The starting design is an antibody Fv that sits against a Cyanovirin-N domain-containing protein from Fusarium, holding it through the three heavy-chain binding loops. All structures and outcomes here are computed predictions, not measurements.

Target sequence: MRPLSLLMALLPLSGAVKFELIKGTCDTGFHPEVPGSWSYGLIKRVGDDGCSGCNLQMERSDGVWYGRSPCNPCDGGIIYEFVPNGSGRNIYRAGNRNQIIGHCEGRNGPNSVCNGWNYSCSGAIHYICSVDEC

Starting design: VH: QVQLVQSGAEVKKPGSSVKVSCKASGYTSFFSDIHWVRQAPGQGLEWIGVIALFNGQAAYNQKFKGRATITADKSTSTAYMELSSLRSEDTAVYYCARGASSSTESAGGLDVWGQGTLVTVSS VL: QIQLTQSPSSLSASVGDRVTITCSASSSVSDIYWYQQKPGKAPKAWIYKTSTLASGVPSRFSGSGSGTDYTLTISSLQPEDFATYYCQQTDSINITFGGGTKVEIK

Predicted structure:
């Protein structure tokens, strides 16, 4: 009765916070001389609007992603690093690789569409994450 | 809560320029468009233009093209609107407002407004 | 550019009256947004996407319409509803507002 998978199914994840890491592209139609497509990353809380959350930076050559916690306004709070580990990612506070504070599992979809005044972005969940610190 | 805080009132002479700032704080959305809207005394609302903070691209009401310049400093979450060749009819309260973004309902709406900046153009 | 014409430009009404404000677009739009503004204050978002009330807006307000013709209705006017109401469209690159409808107590 105590295999780890069954124990996880029986316990609520009280105190842990869940995020979605979203990756997508945006298109604009109002500036024909400007490139009409670019990529974006988003870190948002599970259950929040699919267009909420904070910027997820994904451009580092070492494959580490980073962004601010959406538990606070995006101009404050913890900066996380999401470091590749197998098919998932380990989560650290930026600048502190001594303690893992969470983990991400790979996930595909669903898509969300985010509209600005004259642009549209479409993204999909790539990871579901759980962190001990918000 | 998202807040937009604008720079203080300005008194300008005809032919000069004004630059109004709009600092965003407390935001919880990566997708932030900052619009500029003005209101002359006793008059309605007039859209000047918009900037997308995430890429710095701006668009303008054709009426202001050539006189208005909208910019942003992403590191400070601050948008700016500069209006040149000022005339007395440019006397107005200038508002910045955040364009809401949503997966469904609020796209295109101006959900958070700054307090307004009175610009008076007089000789 | 899409022009928005609000009607009436002003109206006087009594507490409890049903009030209807119209917003007519010069060409078809997907949706209209409504704003309430009181003197000396910034506008407030009031109705999103034609019919969705902003948070905190009383249920006596409603919005409807399609194509070129849109309305904001107050089913039973209250003292705090005296304000100027503006419609807005976002279909064209040049965002435009209606001229406003001032609602006054009789």
């Amino acid at each position: 009765m105590r295999p780890l998978s069954l124990l996880m199914a029986l316990l609520p994840l009280s105190g842990a916070v869940k995020f979605e890491l979203i990756k997508g592209t945006c298109d604009t139609g109002f500036h024909p001389e400007v490139p009409g497509s670019w990529s974006y990353g988003l870190i948002k809380r599970v259950g929040d609007d699919g267009c909420s959350g904070c910027n997820l930076q994904m451009e580092r050559s070492d494959g580490v992603w980073y962004g601010r916690s959406p538990c606070n306004p995006c101009d404050g709070g913890i900066i996380y690093e999401f470091v590749p580990n197998g098919s998932g990612r380990n989560i650290y506070r930026a600048g502190n690789r001594n303690q893992i504070i969470g983990h991400c599992e790979g996930r595909n979809g669903p898509n969300s569409v985010c509209n600005g005044w004259n642009y549209s972005c479409s993204g999909a969940i790539h990871y579901i994450c759980s962190v001990d610190e918000c | 809560q998202v807040q937009l805080v604008q720079s203080g009132a300005e008194v300008k002479k005809p032919g000069s320029s004004v630059k109004v700032s709009c600092k965003a704080s407390g935001y919880t959305s990566f997708f932030s468009d900052i619009h500029w809207v003005r209101q002359a005394p006793g008059q309605g609302l007039e859209w000047i233009g918009v900037i997308a903070l995430f890429n710095g691209q701006a668009a303008y009401n054709q009426k202001f093209k050539g006189r208005a310049t909208i910019t942003a400093d992403k590191s400070t979450s601050t948008a700016y609107m500069e209006l040149s060749s000022l005339r007395s009819e440019d006397t107005a309260v200038y508002y910045c407002a955040r364009g809401a973004s949503s997966s469904t309902e609020s796209a295109g709406g101006l959900d958070v407004w700054g307090q307004g900046t009175l610009v008076t153009v007089s000789s | 550019q899409i022009q928005l014409t609000q009607s009436p430009s002003s109206l006087s009404a009594s507490v409890g009256d049903r009030v209807t404000i119209t917003c007519s677009a010069s060409s078809s739009v997907s949706d209209i947004y409504w704003y309430q503004q009181k003197p000396g204050k910034a506008p407030k978002a009031w109705i999103y996407k034609t019919s969705t009330l902003a948070s905190g807006v009383p249920s006596r307000f409603s919005g409807s319409g399609s194509g070129t013709d849109y309305t904001l209705t107050i089913s039973s006017l209250q003292p705090e509803d005296f304000a100027t109401y503006y419609c807005q469209q976002t279909d064209s690159i040049n965002i435009t507002f209606g001229g406003g409808t001032k609602v006054e107590i009789k």

Numbering is sequential along each chain. Antibody residues are marked heavy or light, and all others belong to the target.

In CDR-H1, heavy Gly26 through Phe30 form backbone-mediated hydrogen bonds with target loop residues Cys51, Gly53, Cys74 and Asp75. Heavy Phe30 and Phe31 cover a largely nonpolar patch that includes Tyr40, Leu42, Cys114 and Cys121. CDR-H1 and CDR-H2 together surround Trp117 and Tyr119, while CDR-H3 serines bond to Asp49. Each mutant is made from the running best and compared with it.

Light Thr90→Leu replaces a CDR-L3 residue with no stable target contact. As modelled, it is a non-event for binding and is set aside. Leucine finds no lasting partner either, so its added hydrophobic surface apparently goes unused.

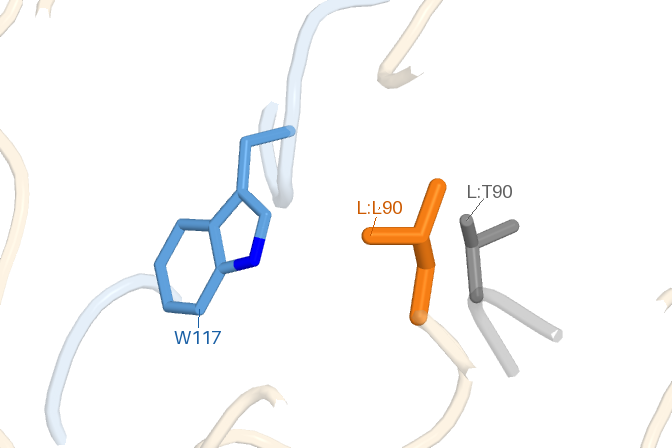
Light Thr90→Leu is shown with the old side chain gray, the new one orange and target Trp117 blue. Only one of the repeated predictions is pictured each time, with dashes for its possible hydrogen bonds; the text follows the consensus of the predictions, so the two can differ.

Heavy Tyr27→Phe and heavy Phe30→Leu alter CDR-H1 rings, the first lying against Cys74 and Asp75, the second against Tyr40, Leu42 and Asn55. Modelled in complex, the mutant seems no different as a binder and is not kept. Both replacements retain those partners and their backbone bonds, suggesting that neither the tyrosine hydroxyl nor aromaticity at heavy position 30 is essential.

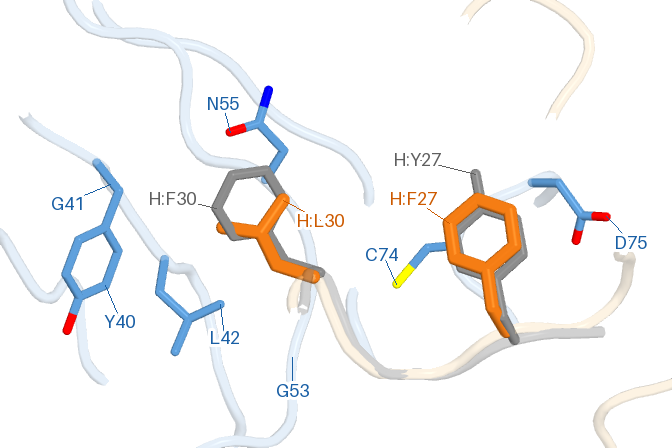
Heavy Tyr27→Phe and heavy Phe30→Leu appear with target Tyr40, Leu42, Asn55, Cys74 and Asp75.

Heavy Ala52→Leu in CDR-H2 and heavy Ser101→Ile in CDR-H3 enlarge residues that only graze the target, the alanine at Trp117 and Tyr119, the serine at Cys51 and Asn115. The prediction is that the pair greatly enhances binding, and it becomes the running best. Leucine rests on Tyr119 and isoleucine on Cys51, while CDR-H3 trades its bonds to Asp49 for backbone bonding between heavy Ser102 and Asn115. Better filling of nonpolar gaps is the likely cause, though neither substitution can be credited alone.

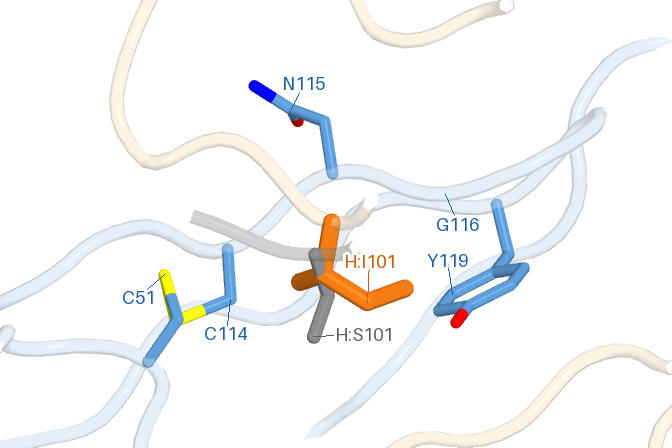
Heavy Ser101→Ile appears with target Cys51, Cys114, Asn115 and Tyr119.

Heavy Leu110→Tyr changes a CDR-H3 residue with no regular hold on the target. The predicted effect is favorable for binding, and the substitution is carried forward. Tyrosine also stays clear of the target, but heavy Ile101 now reaches Cys114, heavy Phe31 reaches Leu42, and heavy Ser103 regains a bond to Asp49, while some contacts with Asn115 and Trp117 lapse. The ring may act indirectly by adjusting the loop's position.

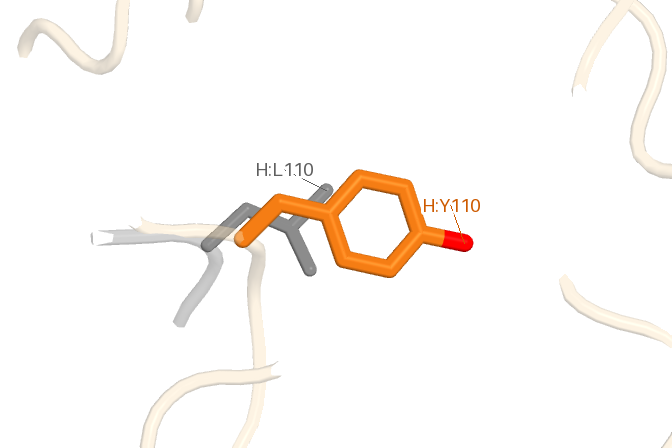
Heavy Leu110→Tyr is shown with no target residue near enough to draw.

Heavy Asp33→Thr replaces a CDR-H1 residue that touches and hydrogen-bonds to Tyr119, and light Ser92→Asp one that skims Trp117. By the computation, this is a loss for binding, and the running best stands. Threonine meets Tyr119 without the bond, and the new aspartate remains peripheral. A branched side chain may fit poorly, or a charge may be unwelcome beside Trp117, but the pairing leaves this open.

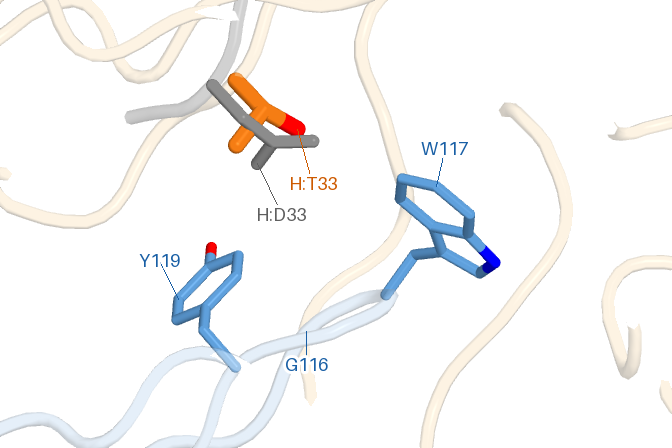
Heavy Asp33→Thr appears with target Gly116, Trp117 and Tyr119.

Heavy Glu105→Gln removes the charge from a CDR-H3 residue whose backbone bonds to Asn115. The modelled mutant appears to bind much as before and is not adopted. The bond persists, as expected for a contact made through the main chain.

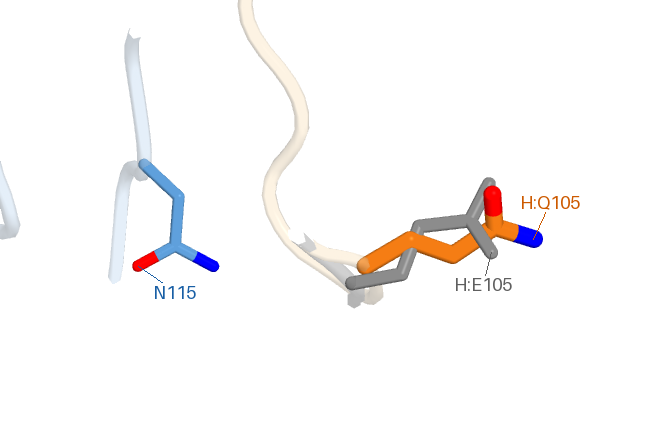
Heavy Glu105→Gln appears with target Asn115.

Heavy Ser102→Tyr places a ring where the CDR-H3 backbone pairs with that of Asn115. It is predicted to reduce binding sharply and is rejected. Tyrosine lies against Asp49, the backbone pairing disappears, and heavy Ile101 leaves Cys51. The bulk probably forces the loop out of register with the target strand.

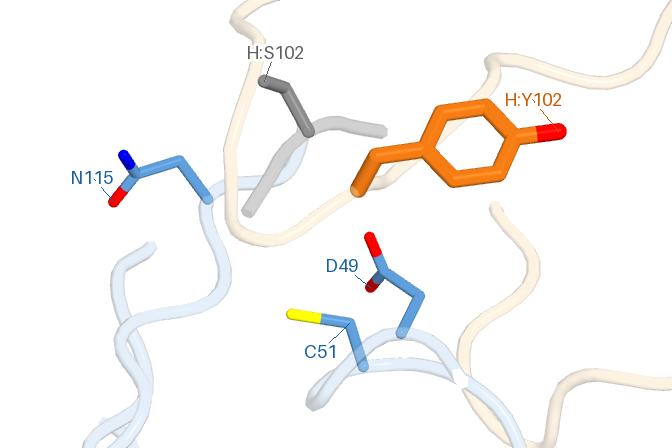
Heavy Ser102→Tyr appears with target Asp49, Cys51 and Asn115.

Heavy Asn55→Phe changes a CDR-H2 contact with Trp38, and heavy Ser103→Asn replaces a residue that bonds to Asp49 and touches Gly50. The computed effect is neutral for binding, so neither is retained. Phenylalanine still meets Trp38, and asparagine touches Asp49 without bonding. That bond may be worth little, perhaps because water can replace it.

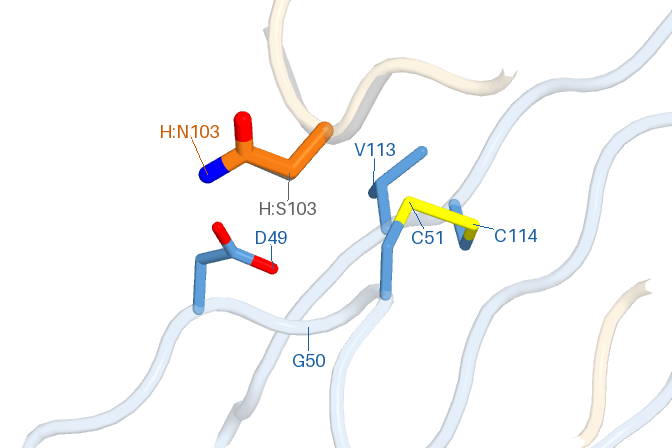
Heavy Ser103→Asn appears with target Asp49, Gly50 and Cys51.

Heavy Ser32→Ile and heavy Ala58→Gly alter marginal positions, the CDR-H1 serine brushing Tyr119 and the CDR-H2 alanine brushing target Phe30 and Val34. As modelled, the pair is a gain for binding and joins the running best. Isoleucine still only brushes Tyr119, and glycine lies loosely by target Phe30 and His31. These contacts do not explain the gain or reveal which substitution supplies it.

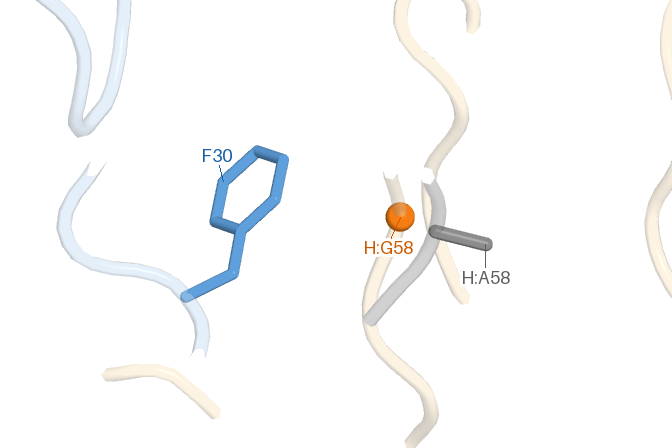
Heavy Ala58→Gly appears with target Phe30.

Heavy Thr28→Tyr and heavy Ser29→Leu replace small CDR-H1 residues bonded to the backbones of Gly53 and Cys51, respectively. Modelled with the target, the mutant seems a far weaker binder and is discarded. Both bonds vanish, and neighboring heavy Gly26 and Tyr27 lose contacts with the loop carrying Cys74 and Asp75. Added bulk, loss of the serine hydroxyl, or both may unseat this closely fitted segment.

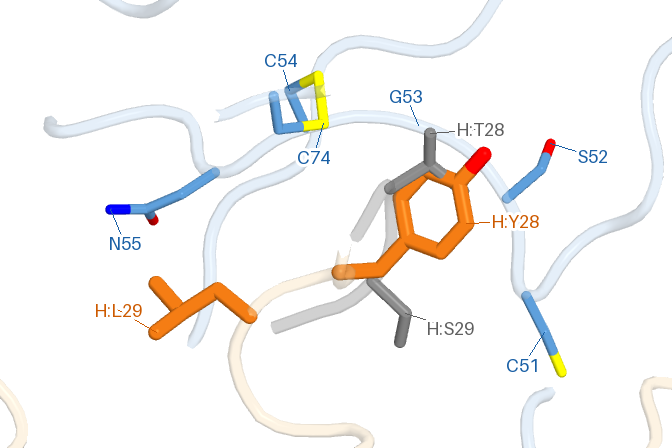
Heavy Thr28→Tyr and heavy Ser29→Leu appear with target Cys51, Ser52, Gly53 and Cys74, the old binder overlaid on the new pose.

Heavy Ala100→Thr changes a CDR-H3 residue in glancing contact with Asn115, Gly116 and Trp117, while heavy Glu105→Ser shortens one bonded to Asn115. The prediction is that they do little to binding, and neither is kept. Both positions preserve their contacts, although heavy Phe54 slips off Trp38 and Tyr119. Neither substituted side chain seems to bear much load.

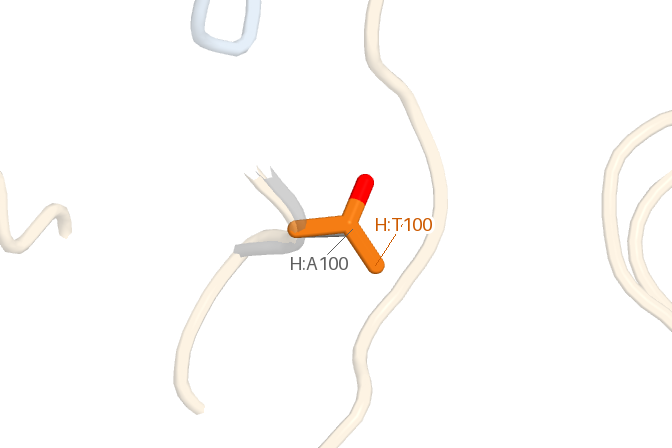
Heavy Ala100→Thr is shown with no target residue near enough to draw.

Heavy Ile101→Leu reshapes the side chain on Cys51 and Cys114, and light Thr90→Met replaces a residue whose backbone by now bonds to Trp117. The expected effect on binding is neutral, leaving the running best unchanged. Leucine covers the same cysteines, and methionine keeps the bond while adding packing against Trp117. The cysteine patch apparently accepts either aliphatic shape.

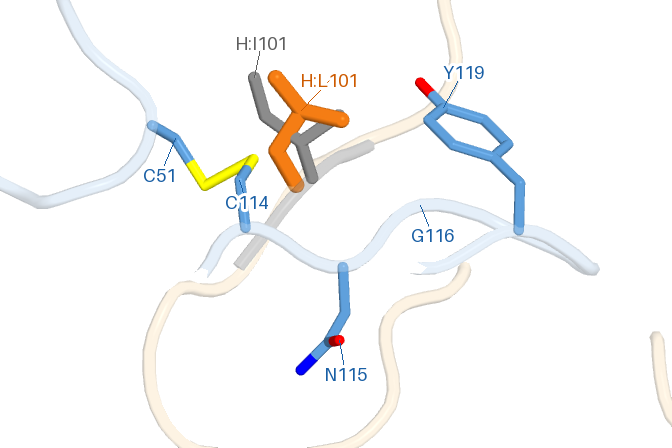
Heavy Ile101→Leu appears with target Cys51, Cys114, Asn115 and Tyr119.

Heavy Asn55→Phe with heavy Ser103→Tyr puts rings at the positions touching Trp38 and bonding to Asp49. In the prediction this is a non-event for binding, and the pair is dropped. Phenylalanine spreads over Cys26, Trp38 and Tyr40, and tyrosine leans on Asp49 without bonding. Heavy Phe54, however, loses Trp38 and Tyr119, so new packing may merely replace old.

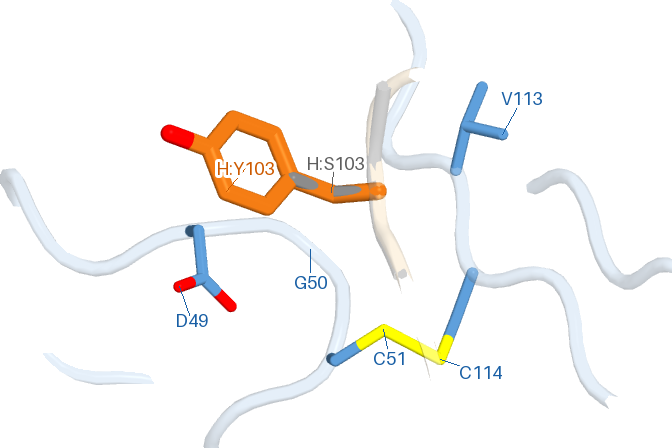
Heavy Ser103→Tyr appears with target Asp49, Gly50 and Cys51.

Heavy Asp33→Glu lengthens the acid bonded to Tyr119, and heavy Gly58→Ser adds a side chain near target Phe30 and His31. The modelled mutant is seemingly a weaker binder and is not carried forward. Glutamate keeps the Tyr119 bond and adds bonding and packing with Trp117, while serine makes no lasting contact and light Ile93 leaves target Phe30. Strain in the longer acid or loss of glycine's backbone freedom could outweigh the added contacts.

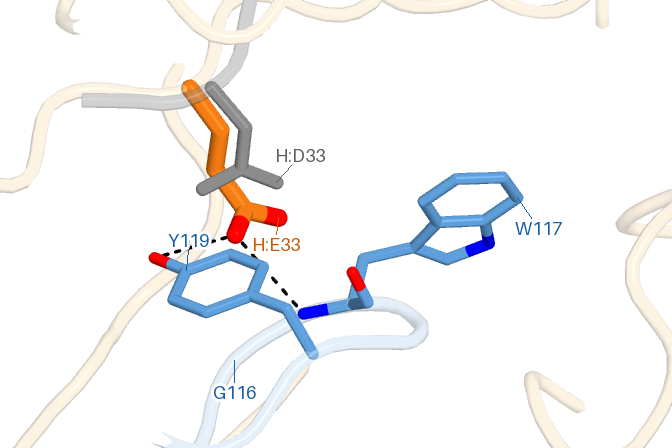
Heavy Asp33→Glu appears with target Gly116, Trp117 and Tyr119.

Heavy Asp33→Gly removes that same Tyr119-bound side chain altogether. It is predicted to leave binding about the same, and aspartate stays. Glycine has no stable target contact, suggesting that the aspartate's bond roughly repays the cost of stripping water from its charge, and no more.

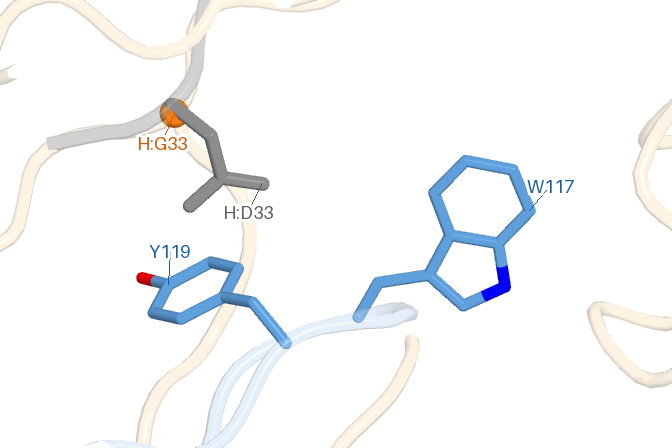
Heavy Asp33→Gly appears with target Trp117 and Tyr119.

Light Ile93→Thr puts a smaller, polar residue where CDR-L3 rests on target Phe30. The computed effect is neutral for binding, and isoleucine remains. Threonine gives up that contact and only grazes Trp117, while heavy Gln57 picks up Val34. The lost packing seems either minor or easily offset.

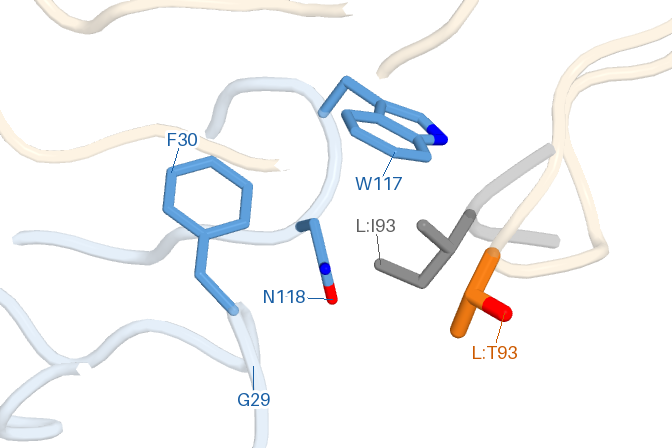
Light Ile93→Thr appears with target Gly29, Phe30, Trp117 and Asn118.

Heavy Ser102→Gln and light Ile93→Tyr enlarge the residue paired with Asn115 and the one resting on target Phe30. As computed, they are a loss for binding and are rejected. Tyrosine reaches target His31, Glu33 and Trp117, but glutamine loses the backbone pairing, and heavy Phe31 leaves Leu42 and Cys51. The echo of heavy Ser102→Tyr points to bulk at that position, though the light-chain substitution may contribute.

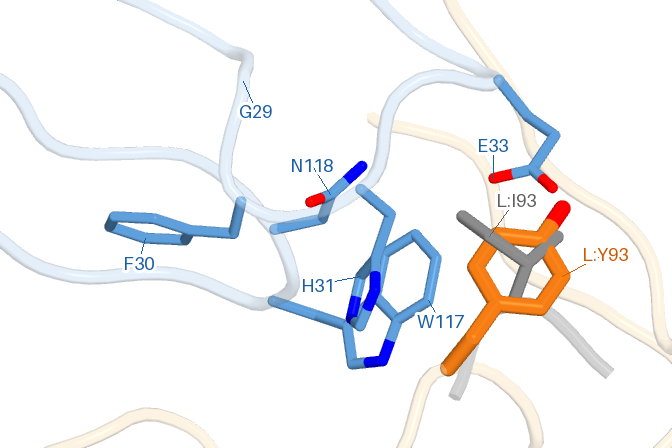
Light Ile93→Tyr appears with target Phe30, His31, Glu33 and Trp117.

The best design of the series carries heavy Ser32→Ile, Ala52→Leu, Ala58→Gly, Ser101→Ile and Leu110→Tyr. It is predicted to bind far better than the start, with a confidently modelled interface.

Final design: VH: QVQLVQSGAEVKKPGSSVKVSCKASGYTSFFIDIHWVRQAPGQGLEWIGVILLFNGQGAYNQKFKGRATITADKSTSTAYMELSSLRSEDTAVYYCARGAISSTESAGGYDVWGQGTLVTVSS VL: QIQLTQSPSSLSASVGDRVTITCSASSSVSDIYWYQQKPGKAPKAWIYKTSTLASGVPSRFSGSGSGTDYTLTISSLQPEDFATYYCQQTDSINITFGGGTKVEIK

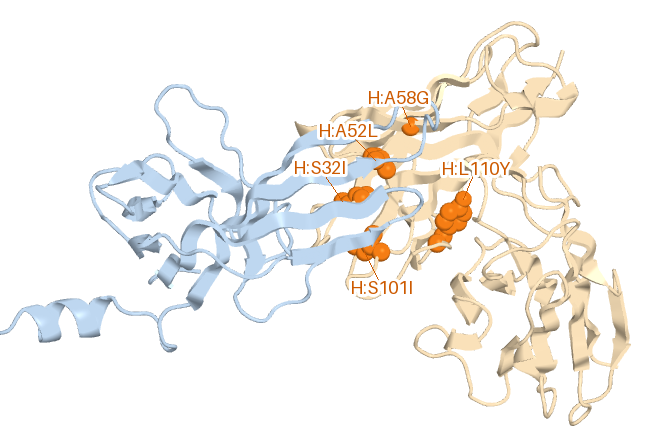
The whole final complex is shown with the target pale blue, the binder pale orange and side chains that differ from the start as orange spheres.

Against this target, the predictions favor close backbone pairing flanked by nonpolar packing. Heavy positions 26 to 30 follow the target loops, with small polar residues preferred at heavy 28 and 29, and serine at heavy 102 allows pairing with Asn115. Hydrophobic side chains at heavy 30, 31 and 101 cover the tyrosine and cysteine patch, with leucine tolerated at heavy 30 and 101. Heavy Leu52 meets target Phe30 and Tyr119, and residues from both chains enclose Trp117. Heavy Tyr110 and the combination of heavy Ile32 and heavy Gly58 are also favored, despite little direct contact.

The predictions disfavor bulk at heavy 102 or across heavy 28 and 29. They also suggest caution with threonine or glutamate at heavy 33, each tested only in a pair. The side-chain hydrogen bonds to Asp49 and Tyr119 appear dispensable, whereas extra contacts bought at the expense of backbone pairing are predicted to weaken binding.